# Mutational analysis of a minibinder against a Pseudoalteromonas DUF4440 protein

The target is a DUF4440 domain-containing protein from Pseudoalteromonas. Its binding site is a largely helical surface near the N-terminus, bordered by loops.

Target sequence: MKSNLPVDLSLSQHLVMLELSLLKPNVRASSQMLDNLLADDFVEFSATGKCFDKQHVLSRLPSEMMPDFHNQDFDVRLISAEIAQVTYRARLVRDKEPRPQFSNRSSIWRKTTDGWQMVFHQGTPCAEFTIDKK

Starting minibinder, 78 residues: DEELERRFLELYEENREEIFYAIYDTEDSELFEEYFEIMSEYMREGPDSEEALRRFRRKVARFLIKFYRKYKSFMEEQ

The predicted pose of the binder on its target:
Amino acid sequence: MKSNLPVDLSLSQHLVMLELSLLKPNVRASSQMLDNLLADDFVEFSATGKCFDKQHVLSRLPSEMMPDFHNQDFDVRLISAEIAQVTYRARLVRDKEPRPQFSNRSSIWRKTTDGWQMVFHQGTPCAEFTIDKK
Amino acid sequence: DEELERRFLELYEENREEIFYAIYDTEDSELFEEYFEIMSEYMREGPDSEEALRRFRRKVARFLIKFYRKYKSFMEEQ
Repeated sequence: MKSNLPVDLSLSQHLVMLELSLLKPNVRASSQMLDNLLADDFVEFSATGKCFDKQHVLSRLPSEMMPDFHNQDFDVRLISAEIAQVTYRARLVRDKEPRPQFSNRSSIWRKTTDGWQMVFHQGTPCAEFTIDKK
Repeated sequence: DEELERRFLELYEENREEIFYAIYDTEDSELFEEYFEIMSEYMREGPDSEEALRRFRRKVARFLIKFYRKYKSFMEEQ
């Protein structure tokens, strides 16, 4: 719906940057950067049906083996002036699992005085999709 | 160089997504963190501010010159 003004594009690109930064090894290894990006009331519903809070994610990500992520079809929309939803499709490949895992992803970001924080992330398994190379 | 900054700002504005992914794919975490902070600072200051936009444009152009120099020397080998 709306808005393709330069300001809105900058916010959209910023939120995609924040979403993708959580997948970078240096960010996942930094409890300070994770603490800045995740809200204290953060909740994740994983693609395997598990629920994690911020503390579990902070303790898990630094030691977790990094999957090979490919993310595409990002969409960003404002629910309100201070709440945004980011959706996209992801393919994950893990060393111990030979088959790629495809999922739809949804995140809710909330604006604070210091920037935006993720309050919710959910992965839902989906059918394989064609990988964009553009 | 002011002409060089203008050229990089133009490239940035026309190719923001491609440039973001080039920065994102870098293994130089300091470069990624620098870009991250430039964008985050702009968003904190309020993207509707003309002064914030001018500062952002200057910072991103200078960042891209630095990034290009590093990327170009990496890409120059045969």

All structures and binding outcomes described here are computed predictions, not measurements. Each step mutates the running best, initially the starting design, and is compared with it. Mutated positions always belong to the binder.

## The helical face around target M17

Step 1 introduces Y21->L/Y24->F/F36->L. Both tyrosines contact target L20, Y24 also hydrogen bonds to that residue's backbone and to target K24, and F36 covers target M17, L18 and S21. The predicted effect is strongly negative. No reliable complex emerges, possibly because aromatic surface and the Y24 hydroxyl are lost together.

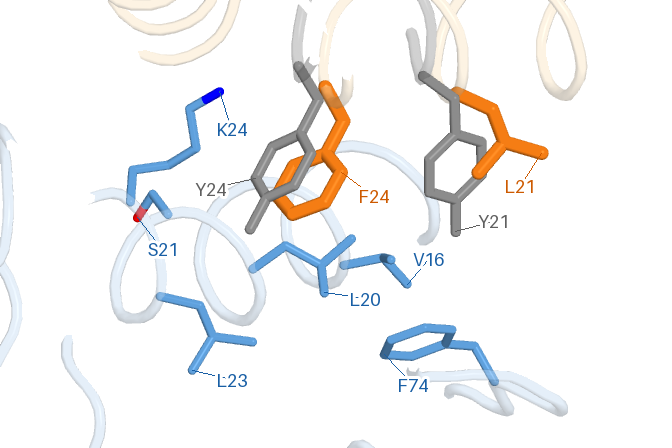
Y24->F and Y21->L near target L20 and K24, with old side chains gray, new ones orange and target residues blue. Dashes in these pictures mark polar contacts in a single prediction; the text follows the consensus of the predictions, so the two can differ.

Step 2 tests F36->V/S40->T/D48->E. F36 rests on target M17, L18 and S21, S40 grazes target H14 and M17, and loop residue D48 has no stable contact. The combination is predicted to be deleterious. The binder's placement becomes uncertain, perhaps because valine is too short to replace the ring.

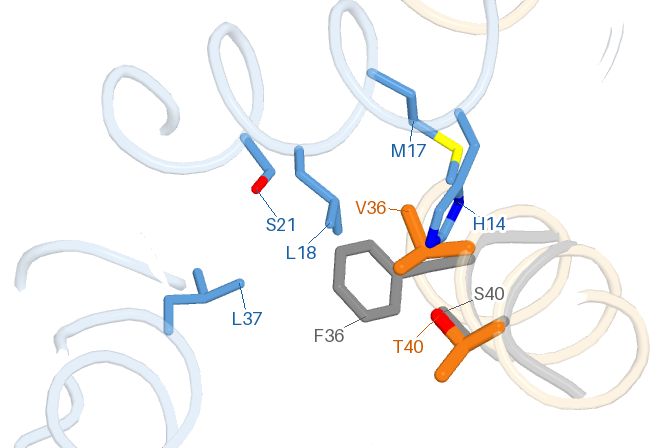
F36->V and S40->T beside target H14, M17, L18 and S21.

In step 3, E33->D/M39->Q/S49->D replaces a hydrogen-bond partner of target N26, a methionine lying against target M17 and a loop residue outside the interface. The predicted effect is strongly negative, with no dependable binding geometry. Aspartate may not reach target N26, or glutamine may suit target M17 poorly.

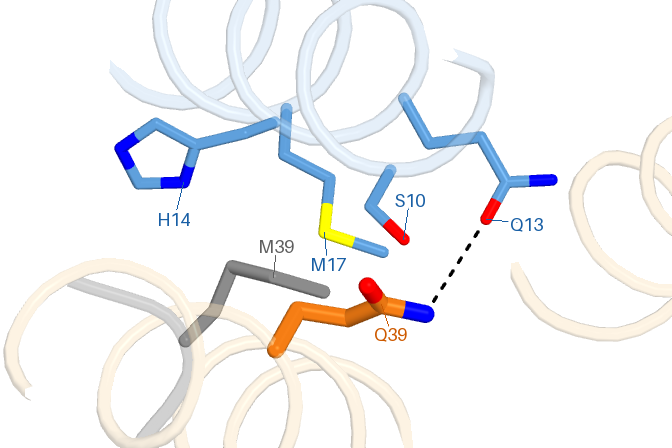
M39->Q beside target S10, Q13, H14 and M17.

Step 4 makes F20->W in helix 1, where phenylalanine contacts target M17 and L20. This mutation alone is predicted to be strongly deleterious. The binder no longer docks convincingly, suggesting that the larger indole does not fit.

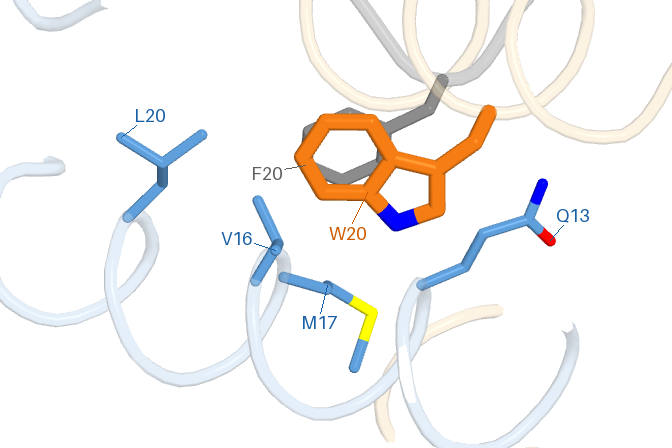
F20->W with target Q13, V16, M17 and L20.

Step 5 applies I38->L/S40->T to helix 2. I38 makes no lasting contact, and S40 only brushes target H14 and M17. The predicted effect is negative. Contacts at both positions are unchanged and do not explain the result.

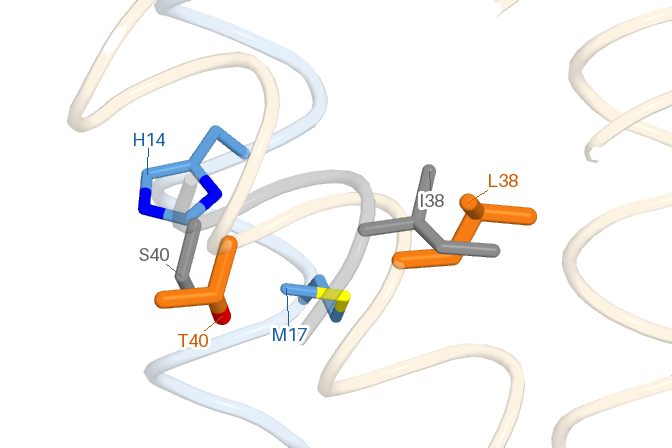
S40->T and I38->L, shown with target H14 and M17.

## The flanks near target H14 and K24

Step 6 combines R16->H/M39->S/M43->Y. R16 touches target Q13, M39 meets target M17, and M43 lies against target L11 and H14. The set is predicted to be beneficial and becomes the running best. H16 and S39 keep those contacts and add hydrogen bonds to target Q13 and H14, respectively. Y43 bonds to the backbone of target L9 and S10, and binder F36 reaches target L37. Pairing the polar groups on this flank plausibly helps, although this step cannot apportion the credit.

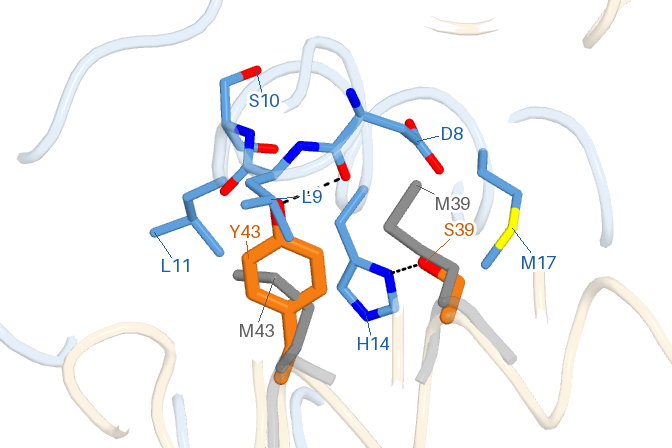
M43->Y and M39->S with target L9, S10, L11, H14 and M17.

Step 7 makes Y21->D, replacing a helix 1 ring that leans on target L20. The mutation is predicted to be neutral and is not retained. D21 has no persistent contact, while binder D25 gains a salt bridge to target K134. Either the ring contributes little here or the salt bridge offsets its loss.

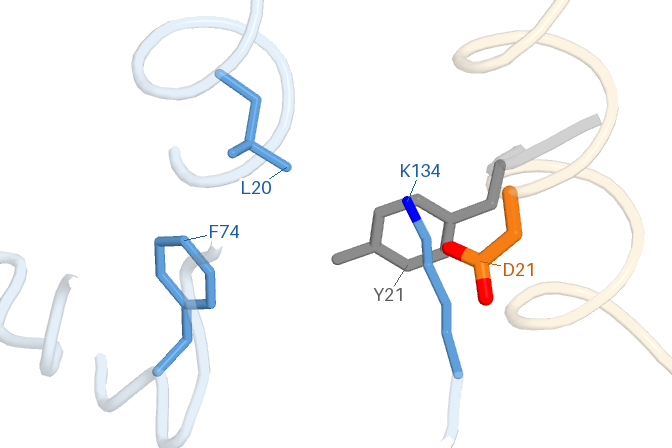
Y21->D with target L20, F74 and K134.

Step 8 tests Y24->L/Y42->F. Y24 contacts and hydrogen bonds to target L20 and K24, whereas Y42 has no regular partner. The predicted effect is negligible, so the running best stands. L24 loses the bond to target L20 but lies against target M17 and L20, keeping its backbone bond to target K24. F42 meets target L9, and binder F20 trades target M17 and L20 for V16. The Y24 hydroxyl thus appears dispensable in this setting.

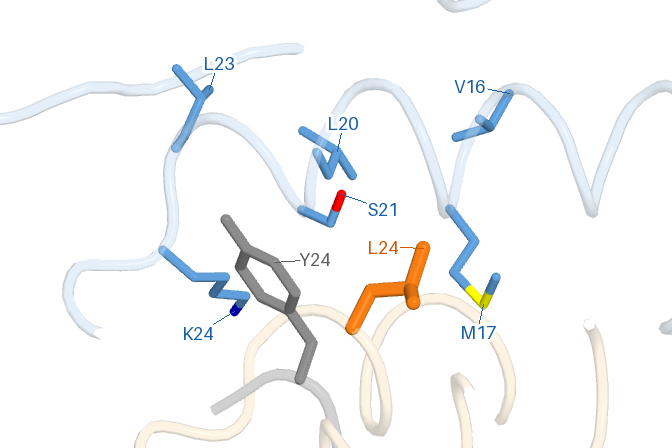
Y24->L among target V16, M17, L20 and K24.

In step 9, Y43->M restores the starting residue in place of a tyrosine that bonds to the backbone of target L9 and S10 and touches target L11 and H14. The predicted effect is positive, and the mutation is carried forward. M43 contacts target S10, L11 and H14 without those bonds, so a flexible nonpolar chain may simply fit better. The gain in step 6 therefore traces to R16->H, M39->S or both.

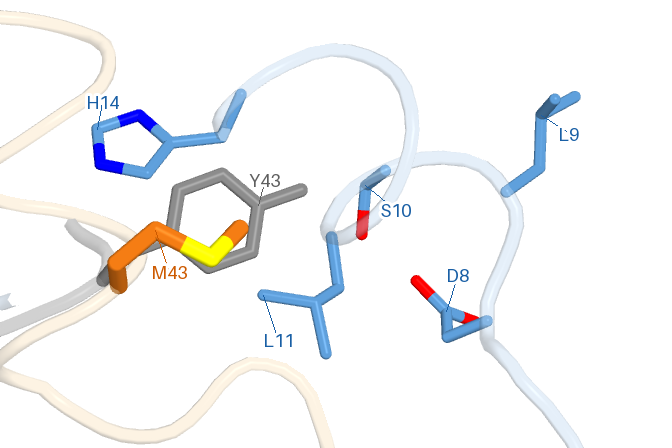
Y43->M beside target L9, S10, L11 and H14.

Step 10 introduces E2->S/Y24->M. E2 lies outside the interface, and Y24 still engages target L20 and K24. The pair is predicted to be beneficial and joins the running best. S2 makes no stable contact, while M24 rests on target M17 and L20 and preserves the backbone bond to target K24. The binder shifts: its H16 reaches target L9, its F20 exchanges target L20 for Q13 and V16, and its R44 leaves target D114. Methionine may adapt well to this hydrophobic patch, although leucine made the same contacts in step 8 without a gain.

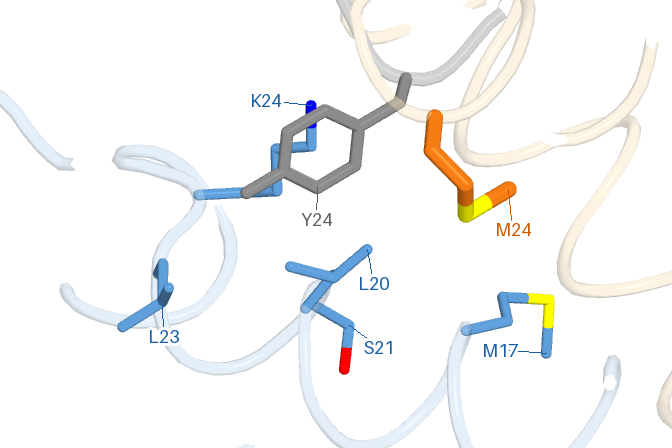
Y24->M with target M17, L20, S21 and K24.

## The aromatic center and its rim

Step 11 applies F20->L/Y35->R/D48->T. F20 now covers target Q13, V16 and M17, Y35 also touches target M17, and D48 has no fixed partner. A strongly negative effect is predicted. No trustworthy complex forms, plausibly because two rings around target M17 give way to a smaller side chain and a charged one.

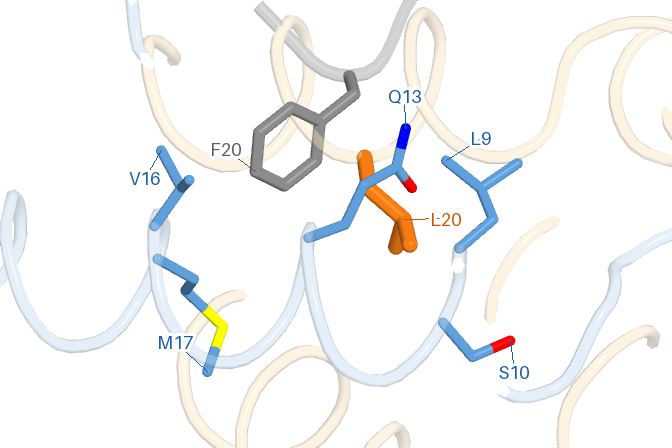
F20->L, superimposed on the earlier design's pose, near target Q13, V16 and M17.

Step 12 makes Y21->M/F36->G/D48->E. Y21 now contacts target V16 and F74, F36 spans target M17, L18 and S21, and D48 is unengaged. These mutations are predicted to be deleterious. The binder moves, M21 and G36 only skim the surface, E48 remains free, and binder S39 loses target M17. Glycine probably leaves a gap and may destabilize helix 2.

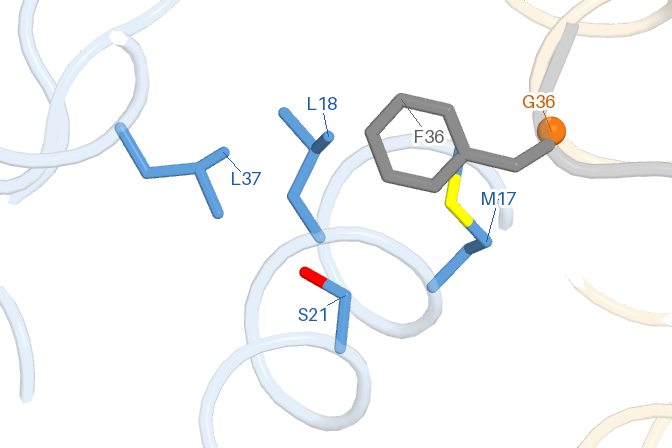
F36->G opposite target M17, L18, S21 and L37.

Step 13 tests D25->H/S40->V/R57->A. D25 forms a salt bridge with target K134, S40 grazes target H14 and M17, and R57 in helix 3 lacks a stable contact. The predicted effect is strongly negative. H25 loses the salt bridge, and V40 remains marginal. The binder repositions, bringing A57 onto target L5 and drawing its Y21 away from target V16 and F74. The new helix 3 contacts apparently fail to compensate.

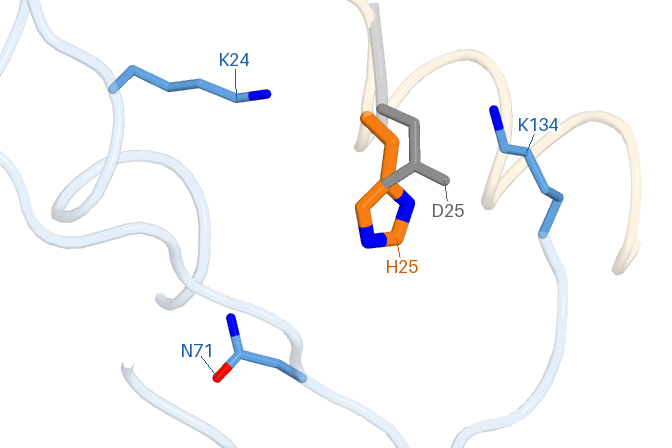
D25->H with target K24, N71 and K134.

Step 14 changes helix 2 with F32->Y/E33->K/F36->I. F32 contacts target M17, S21 and K24, E33 hydrogen bonds to target N26, and F36 covers target M17, L18 and S21. The trio is predicted to be strongly deleterious. Y32 loses target M17, K33 finds no partner, and I36 retains only target M17. Thinner packing and the missing hydrogen bond may both contribute.

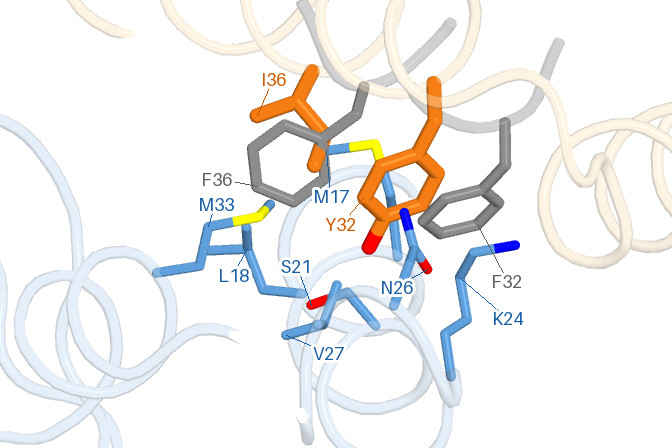
F32->Y and F36->I near target M17, L18, S21 and K24.

Step 15 introduces F20->L/S40->L/R57->I. F20 sits on target Q13, V16 and M17, S40 lightly meets target H14 and M17, and R57 is unengaged. The predicted effect is strongly negative, and the bound arrangement is unreliable. F20->L is shared with step 11, which hints that the ring matters, though leucine at position 40 could also crowd the interface.

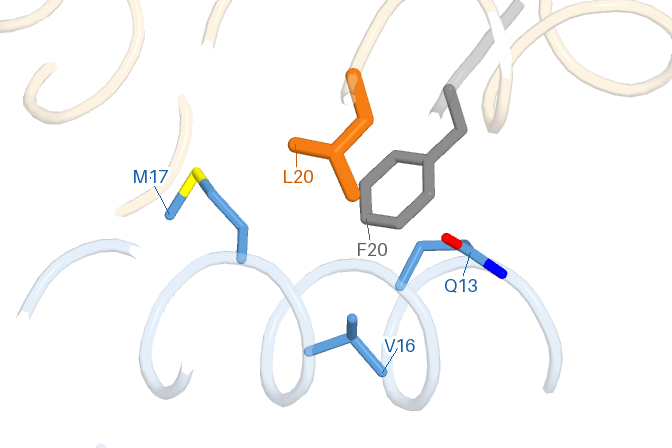
F20->L beside target Q13, V16 and M17.

Step 16 makes S39->R/D48->E. S39 hydrogen bonds to target H14 and touches target M17, while D48 has no lasting contact. The pair is predicted to be deleterious. R39 bonds instead to target Q13 and the backbone of target D8, and E48 stays free. The new bonds may not repay losing target H14 and immobilizing a long side chain.

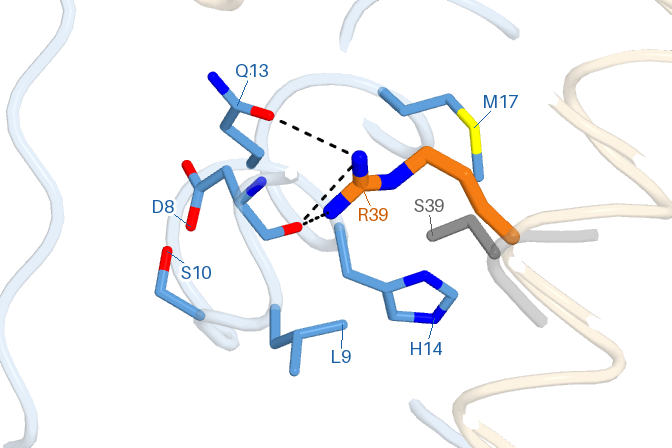
S39->R with target D8, Q13, H14 and M17.

## The whole interface

The overall best design comes from step 10 and carries E2->S/R16->H/Y24->M/M39->S. Together these mutations are predicted to be strongly beneficial relative to the start, and the interface is modelled with confidence.

Final sequence: DSELERRFLELYEENHEEIFYAIMDTEDSELFEEYFEISSEYMREGPDSEEALRRFRRKVARFLIKFYRKYKSFMEEQ

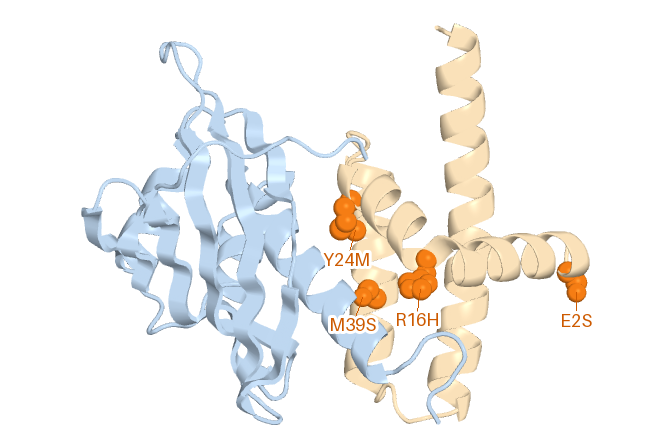
The final complex, with the target pale blue, the binder pale orange and side chains that differ from the start as orange spheres.

The predictions favor a hydrophobic cluster around target M17, built from binder F20, M24, F32, Y35 and F36. Phenylalanine is preferred at positions 20 and 36, and methionine at 24, whose backbone bonds to target K24. Toward target Q13 and H14, they favor binder H16 with a small hydrogen-bonding S39, and methionine over tyrosine at 43. At the rim, the favored design keeps acidic D25 and E33 opposite target K134 and N26, while position 21 tolerates aspartate in an earlier background.

The predictions argue against tryptophan at binder position 20. Less certainly, because these mutations appear only in combinations, they also disfavor smaller side chains at 20 or 36, larger ones at 40, arginine at 35 or 39, and replacement of either rim acid. Added hydrogen bonds alone do not ensure better predicted binding.